Shaping a minibinder against cobaltochelatase CobN

A tryptophan on one of the target's helices, with an arginine right beside it, marks this site on cobaltochelatase CobN from Deinococci. The rest of the site is mostly strands and loops, and the sequence shown may be a single domain of the protein.

Target sequence: MPHDPDSLPRRPWKHPALSQLIVCAGGTCGGPGGARVPRRDLLEAWKGAYLWRACHLSFSDCLGPCELAGNACLLSAAGSVWLGGLEERHYSLLAGWAAGCKQERRLLPLPDALRALELERFADPRELEFERKKS

The binder has 86 residues, with three helices joined by loops.

Starting sequence: NAYREIIEEAYDVFQDFLEEYLESGGDDGGDDDDDDDGDPSVDEVMDEYRANLYFLQNYNKDKPFTERQLRNILRASTRDSISYLQ

Structure prediction before any mutation:
Amino acid sequence: MPHDPDSLPRRPWKHPALSQLIVCAGGTCGGPGGARVPRRDLLEAWKGAYLWRACHLSFSDCLGPCELAGNACLLSAAGSVWLGGLEERHYSLLAGWAAGCKQERRLLPLPDALRALELERFADPRELEFERKKS
Amino acid sequence: NAYREIIEEAYDVFQDFLEEYLESGGDDGGDDDDDDDGDPSVDEVMDEYRANLYFLQNYNKDKPFTERQLRNILRASTRDSISYLQ
């Protein structure tokens, strides 16, 4: 390998409750009729309350199911969670969740409103666009 | 496997960026603060980026993202980690 494995991360030791939230805001998901991605509000919440210390926020290009209005992926020690059909209030709930995790220094469960939007096939969003969503 | 190689490539690109940032006189944020919520230092940005890569390697092993999803996620993570330096 041209790069030494010691350059790759070990378990994050500073913040055992650290998570990564990846919000799809690419052209399809962020299009005028689809996603309700309050990018400015999320950036203000993350930077103003220093949420990056507990949850890393990213705005990504297409994550696969861009025809679903608004989607996001959350990675943490609890595993990966894929959310679809996010509306404006759900992004606020994500920011509140991240703030709560920071304050309590632990991973909080997602509120029920967000859990209701979990995609049934967590590893591959294209399975939700194909016939497999009937499984 | 390709999943791990993609993560290693992203790490290398990010590390090269940080080296150039610091060589050009980039501000590392000062840091006699032990308990503050100030802007992240370069070291903190690097640690957070490393944590993101750890999550992608370890917290989704049973059903990993596709290579396309992974590349899109890593680009976003890199871009946003860089934005904290600015």
């Amino acid at each position: 390998m041209p790069h030494d494995p010691d350059s790759l991360p070990r378990r994050p030791w500073k913040h055992p409750a650290l998570s990564q939230l990846i919000v799809c805001a690419g052209g399809t998901c962020g299009g005028p009729g689809g996603a309700r991605v309050p990018r400015r509000d999320l950036l203000e919440a993350w930077k103003g309350a220093y949420l990056w210390r507990a949850c890393h926020l990213s705005f990504s290009d297409c994550l696969g199911p861009c025809e679903l209005a608004g989607n996001a992926c959350l990675l943490s020690a609890a595993g990966s969670v894929w959310l679809g059909g996010l509306e404006e209030r759900h992004y606020s709930l994500l920011a509140g969740w991240a703030a709560g995790c920071k304050q309590e220094r632990r991973l909080l469960p997602l509120p029920d409103a967000l859990r209701a939007l979990e995609l049934e096939r967590f590893a591959d969003p294209r399975e939700l666009e194909f016939e497999r969503k009937k499984s | 496997n390709a999943y791990r190689e993609i993560i290693e490539e992203a790490y290398d690109v990010f590390q090269d960026f940080l080296e150039e940032y610091l060589e050009s006189g980039g501000d590392d944020g000062g840091d006699d603060d032990d308990d503050d919520d100030g802007d992240p230092s370069v070291d903190e940005v690097m640690d957070e980026y490393r944590a993101n890569l750890y999550f992608l390697q370890n917290y989704n092993k049973d059903k990993p993202f596709t290579e396309r999803q992974l590349r899109n996620i890593l680009r976003a993570s890199t871009r946003d980690s860089i934005s904290y330096l600015q």

All structures and binding effects described here are predicted by computation, and none is measured in a laboratory. Every swap is made in the binder, and each design is compared with the template, the best design up to that point.

What happens when Y49L, F55W and Y59F are made together in helix 2? The set is predicted to be harmful, and the binder finds no reliable placement. In the template, Phe55 rests on the target's Leu18, Ser19 and Leu75, Tyr59 lies against the target's Ser76 and Ala77, and Tyr49 has no lasting partner. Altering both contacting rings may spoil their fit, but no single swap can be blamed.

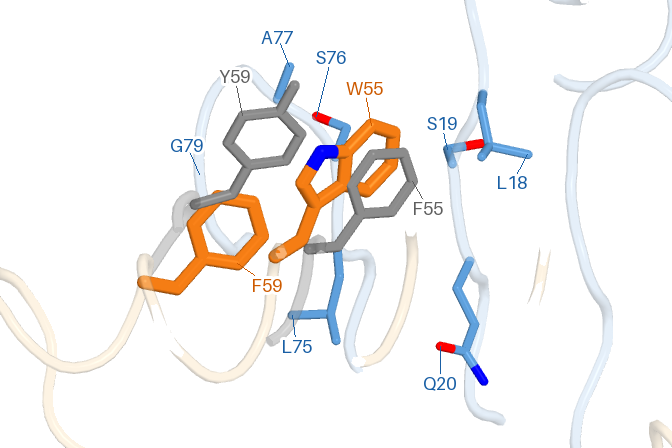
F55W and Y59F near target Leu18, Leu75 and Ala77, with old side chains gray, new ones orange and target residues blue. Each close-up shows one of several predicted models, with close polar atoms joined by dashes; the text counts only contacts that most of the models share.

How does P40H, in the loop before helix 2, fare? It is predicted to be harmless, and the template stays, as it does after any tie. The proline sits against the target's Trp52, while histidine makes no consistent contact. The binder shifts, losing salt bridges to target Lys102 and Arg53 but gaining contacts with Gln20 and His56, which may compensate.

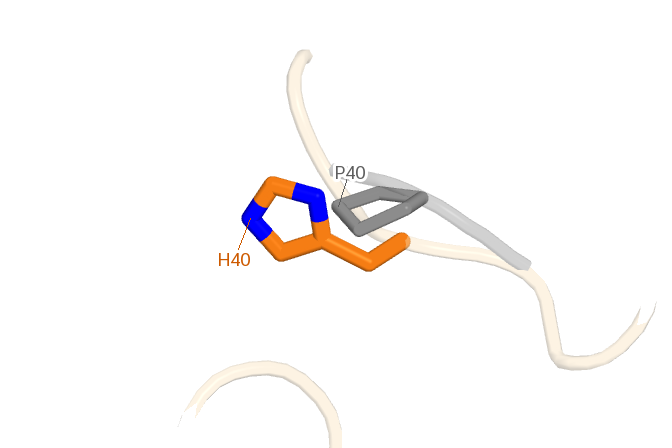
P40H, with the old binder laid onto the new pose and no target residue near enough to draw.

What do Y11F in helix 1 and E44K in helix 2 do? By the model, binding is about as likely as before. Binder position 11 lets go of target Leu8, and the charge reversal at 44 removes a salt bridge to target Arg53. The binder again moves and picks up contacts with the target's Gln20 and His56, so neither lost interaction seems essential.

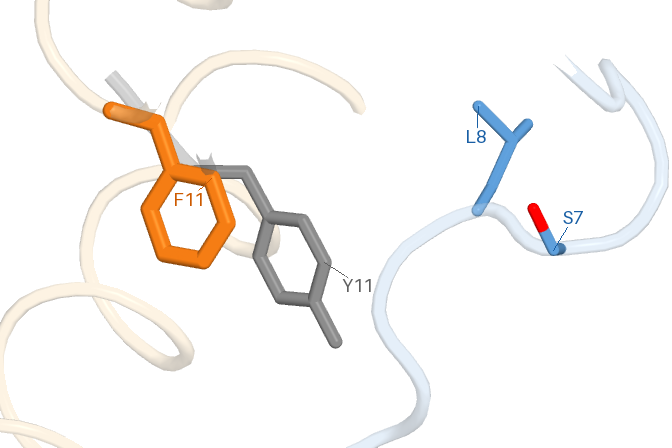
Y11F beside target Ser7 and Leu8.

And if helix 2 takes Y54S, F55R and N60Q? These swaps are predicted to be harmless. Ser54 gives up the tyrosine's contact with target Pro12, and Gln60 loses a hydrogen bond to target Ser80. In a shifted pose, Arg55 lies along the target's Leu75 and Ser76 and hydrogen-bonds to the backbone of its Ala17. Arginine's long carbon stem may partly stand in for the ring.

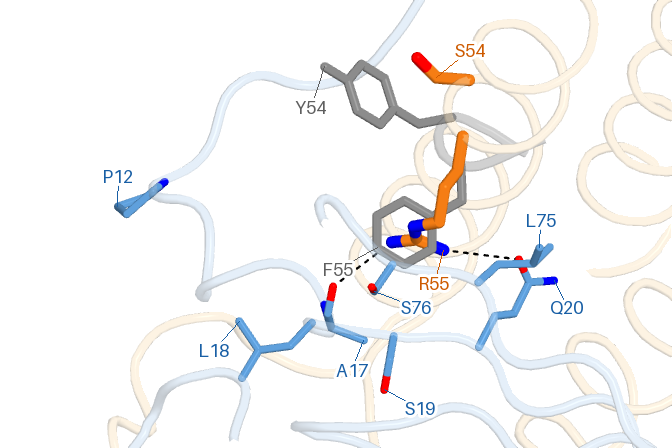
F55R and Y54S with target Pro12, Ala17, Leu75 and Ser76.

What follows from V42A and Y54R in helix 2, with K63D in the next loop? This design is far less likely to bind, by the model, and has no trustworthy pose. Of the replaced residues, only Tyr54 steadily touches the target, at Pro12. Since serine is tolerated there, losing the ring is an unlikely explanation by itself. The new charges or a less stable helix could matter, but the contacts cannot settle it.

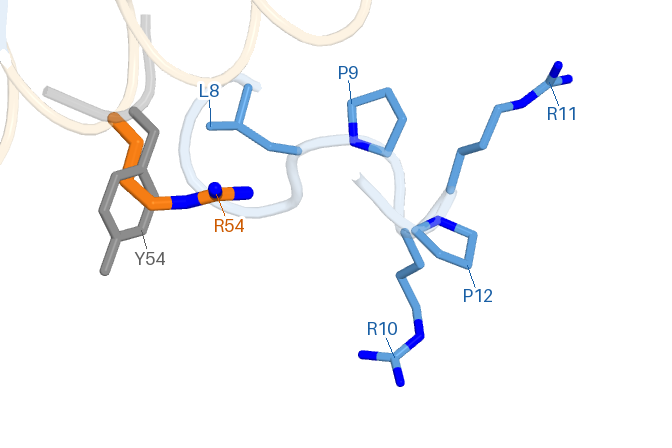
Y54R by the target loop from Leu8 to Pro12.

How does F55L do on its own? The swap is predicted to be harmless. Leucine keeps the phenylalanine's contacts with target Leu18 and Ser19, and exchanges Leu75 for Gln20 and Ser76. This patch apparently accepts a smaller hydrophobic side chain as readily as an aromatic ring.

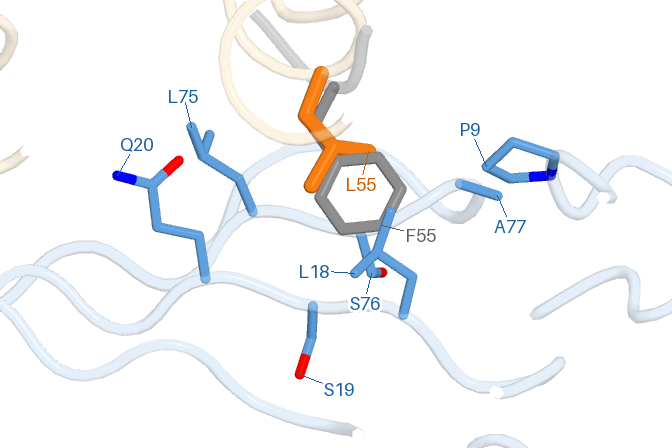
F55L among target Leu18, Ser19, Gln20 and Ser76.

What about F55M with the loop swaps G38D and F65W? The modelled chance of binding hardly moves. Asp38 loses the glycine's backbone hydrogen bond to target Arg53, and the pose shifts. Flexible Met55 covers the old patch and also reaches target Gln20 and His56. Trp65 lies on the target's Cys73, Leu75 and Trp82 just as phenylalanine does, suggesting that either ring suits that nonpolar surface.

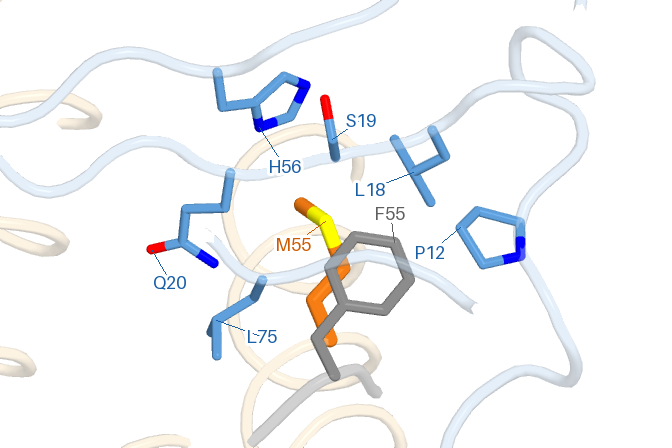
F55M with target Leu18, Gln20, His56 and Leu75.

What comes of pairing P40Y with I73G in helix 3? The pair is predicted to be very harmful, leaving no dependable bound arrangement. In the template, Pro40 touches target Trp52, and Ile73 nestles against target Ile22 and Leu63. Glycine removes that hydrophobic side chain and tends to loosen helices. With histidine tolerated at 40, I73G is the likelier cause, though it is not tested alone.

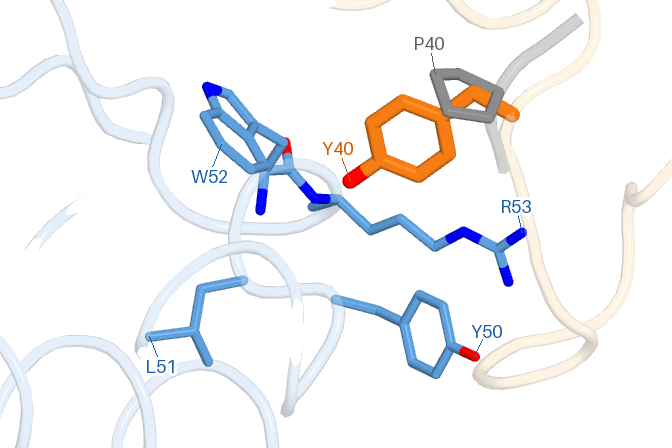
P40Y near target Tyr50, Trp52 and Arg53.

What does the charge reversal R50E do in helix 2? It is predicted to be harmless, with no gain. Like arginine, the glutamate touches target Pro9, and it adds a salt bridge to target Arg10 and a hydrogen bond to that residue's backbone. Such pairing on a loop may only repay the cost of shedding water and holding the loop still.

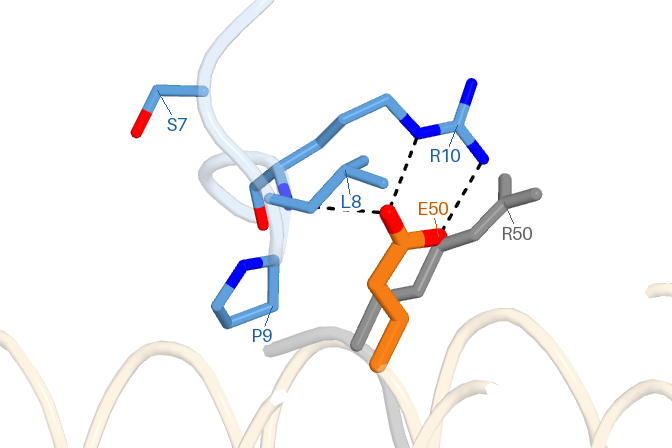
R50E beside target Pro9 and Arg10.

How does Y59A, late in helix 2, turn out? By the model, the design is more likely to bind, and it becomes the template. Tyrosine leans on target Ser76 and Ala77, whereas alanine only grazes Leu75, Ser80 and Arg121. The binder's Phe55 now reaches target Ala77, its Glu48 meets target Leu18 in place of Trp52, and its Tyr84 meets target His56. Removing the bulky ring plausibly lets the helices settle more comfortably.

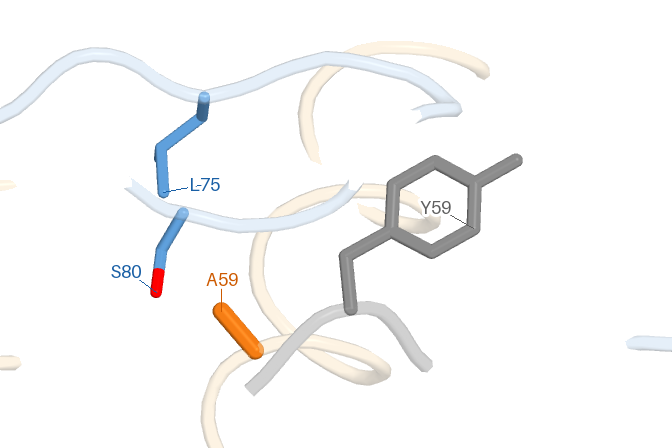
Y59A near target Leu75 and Ser80, with the old binder laid onto the new pose.

With Ala59 in place, what do L56F in helix 2 and the loop swaps K63Y and F65M bring? Together they are predicted to be harmful, so they are dropped. Phe56 keeps target Leu75 and adds Gln20, and Met65 still touches target Trp82. In this template, however, Lys63 lies against target Arg121 and hydrogen-bonds with it, while tyrosine merely brushes Phe122. That loss, or the missing ring at 65, may account for the result.

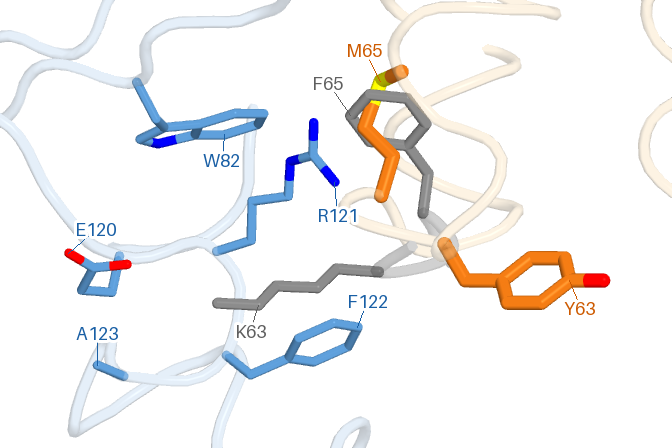
K63Y and F65M with target Trp82, Arg121 and Phe122.

What is the effect of D43K in helix 2, K63D in the loop and D80E in helix 3? The combination is predicted to be helpful, and all three swaps enter the template. Asp63 forms a salt bridge with target Arg121, where lysine offered a like charge. Glu80 rests on the target's Leu57 and Ser58, which the shorter aspartate scarcely reaches, and position 43 stays out of contact. Either gain could contribute. K63D also belongs to the earlier set with V42A and Y54R, which makes those two more suspect, although the template differs.

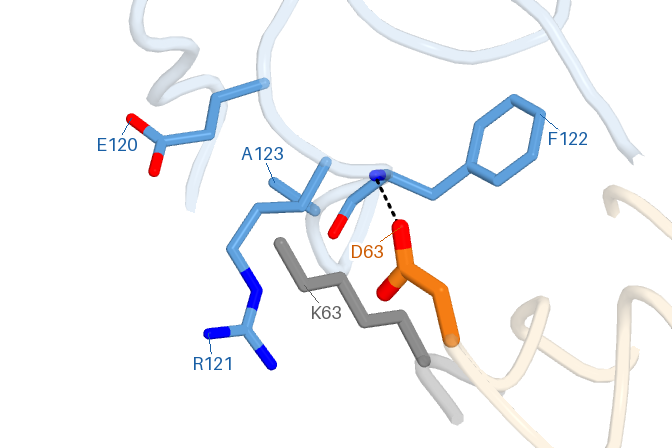
K63D beside target Arg121 and its neighbours.

Does A51T in helix 2 change anything? It is predicted to be harmless but no better, and alanine stays. Threonine keeps the contact with target Trp13 and adds Leu18. There seems to be room for it, though its poorer fit to a helix may cancel the extra packing.

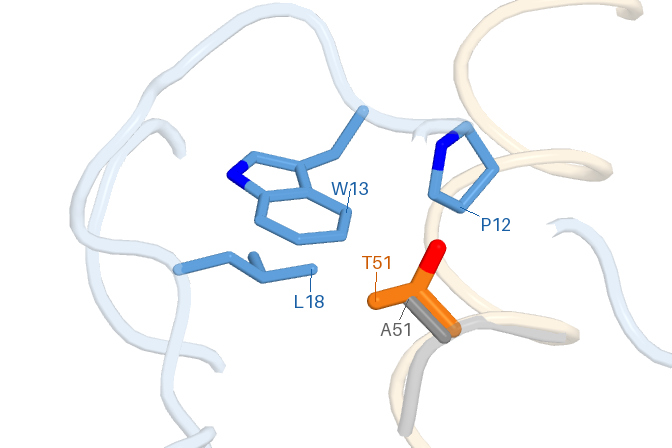
A51T with target Pro12, Trp13 and Leu18.

How do Q15Y in helix 1 and F55W perform together? Binding becomes more likely, by the model, and both are carried forward. Position 15 has no steady partner before or after. Trp55 keeps target Ser76 and Ala77 but gives up Trp13 and Leu18, so the contacts do not explain the gain. Tryptophan may have more room beside the binder's Ala59 than beside Phe59 in the first design, but an indirect effect of Tyr15 cannot be excluded.

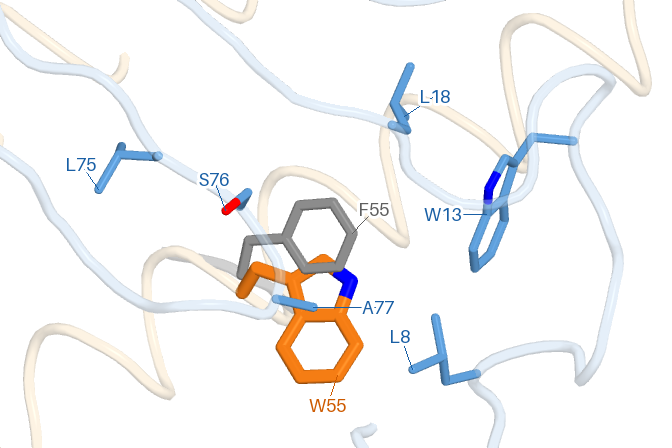
F55W among target Trp13, Leu18, Ser76 and Ala77.

What happens with E48R in helix 2? This swap is predicted to be harmful and is not kept. Glutamate lies against target Leu18 and His56 and hydrogen-bonds to the histidine. Arginine touches target Trp52 and His56 without that bond, while the binder's Tyr84 loses both of those partners and its Asn52 loses a backbone hydrogen bond to target Gln20. The longer, positive side chain probably disrupts this polar cluster.

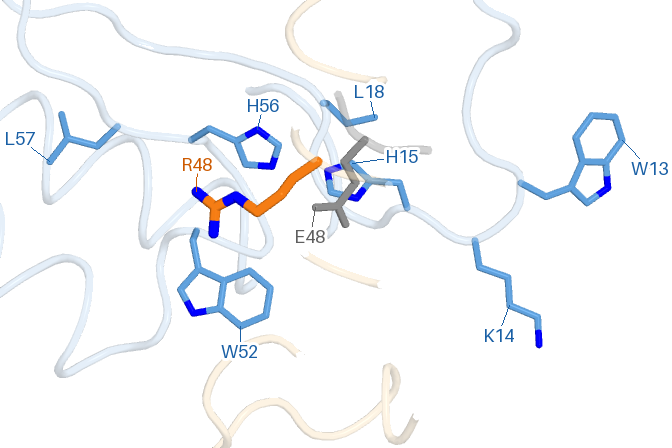
E48R near target Leu18, Trp52 and His56.

How does the loop respond to F65E alone? The design is far less likely to bind, by the model, and cannot be placed with confidence. The template keeps Phe65, whose ring lies against target Trp82. Glutamate would remove that packing and push a charge toward a nonpolar surface, a costly exchange that fits the earlier tolerance of tryptophan here.

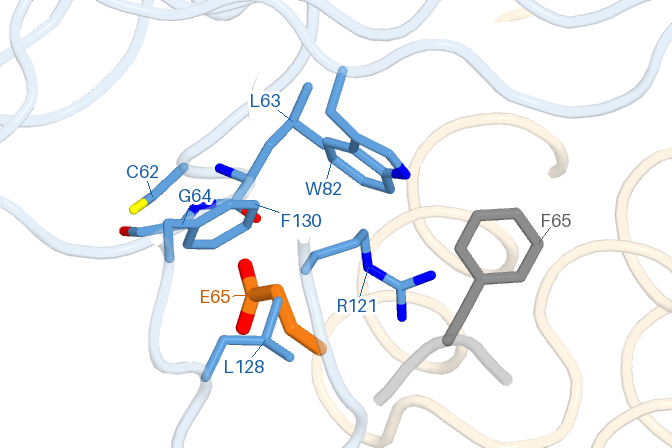
F65E with target Leu63, Trp82 and Arg121.

And D36E, in the binder's acidic loop? It is predicted to be harmless, and the template is unchanged. The contact with target Lys102 goes, but the hydrogen bond to target Arg53 remains. That bond uses the binder's backbone, which may be why side-chain length matters little.

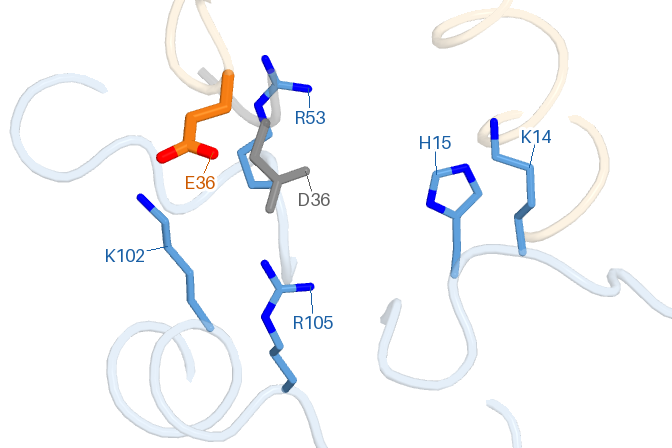
D36E near target Arg53 and Lys102.

What results from Y11R in helix 1 with N52S and Y54E in helix 2? These swaps are predicted to be harmful and are set aside. Arg11 loses the tyrosine's contact with target His3, while position 54 has no regular partner in either design. Asn52 hydrogen-bonds to target Gln20 and His56, but the shorter serine only skims Gln20. Losing those bonds is a reasonable explanation, though the other swaps may share the blame.

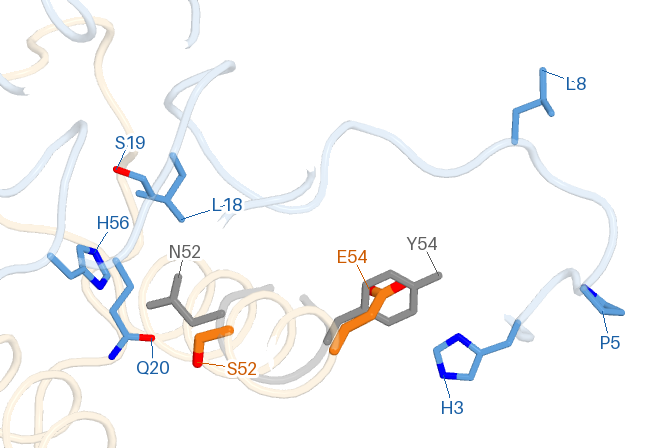
N52S and Y54E with target Leu18, Gln20 and His56.

What does F65M do alongside S81R in helix 3? By the model, the pair makes binding less likely, so the template stands. Methionine still meets target Trp82. Arg81 hydrogen-bonds to target Gln20 and presses on His56, which serine hardly touches. Yet the binder shifts, parting its Glu48 from target His56 and breaking the backbone bond from its Asn52 to target Gln20. Arginine may be competing for those partners, or methionine may be a poor substitute for the ring.

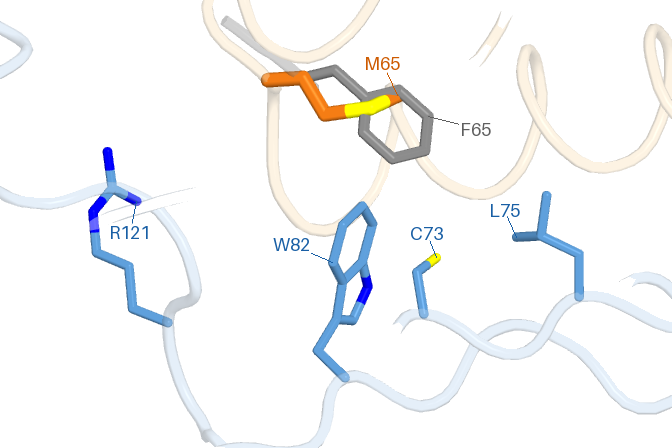
F65M among target Cys73, Leu75 and Trp82.

The best design overall therefore carries Q15Y, D43K, F55W, Y59A, K63D and D80E. By the model, it is far more likely to bind than the start, and its interface is predicted with confidence.

Final sequence: NAYREIIEEAYDVFYDFLEEYLESGGDDGGDDDDDDDGDPSVKEVMDEYRANLYWLQNANKDDPFTERQLRNILRASTRESISYLQ

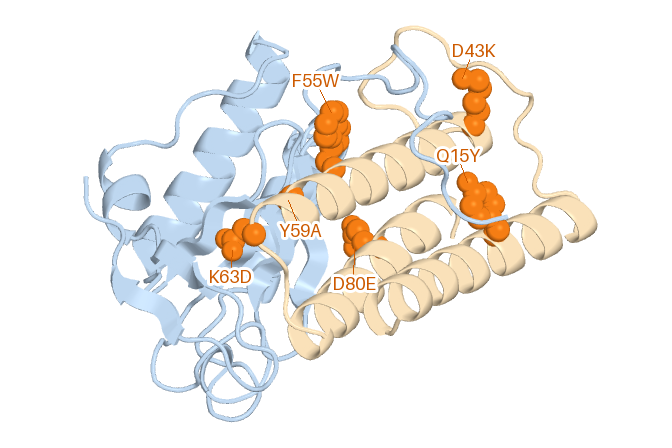
The whole final complex, with the target pale blue, the binder pale orange and side chains that differ from the start as orange spheres.

The predictions favor a binder that covers the target's nonpolar patches, most clearly with an aromatic ring at binder position 65 against Trp82, and probably with a hydrophobic side chain at 73 against Ile22 and Leu63. They also favor keeping the binder's Glu48 and Asn52 as hydrogen-bonding partners around target His56 and Gln20, and a small residue at 59, the only gain traced to a single swap. Aspartate at 63 facing target Arg121, glutamate at 80 on target Leu57 and Ser58, and tryptophan at the otherwise permissive position 55 are favored as parts of combinations.

They disfavor glutamate at 65 and arginine at 48 and, less certainly, methionine at 65, glycine at 73, serine at 52, a charge at 54 and arginine at 81. Extra contacts at binder positions 50 and 51 bring no predicted benefit, and new contacts that displace the bonds to target His56 and Gln20 appear best avoided.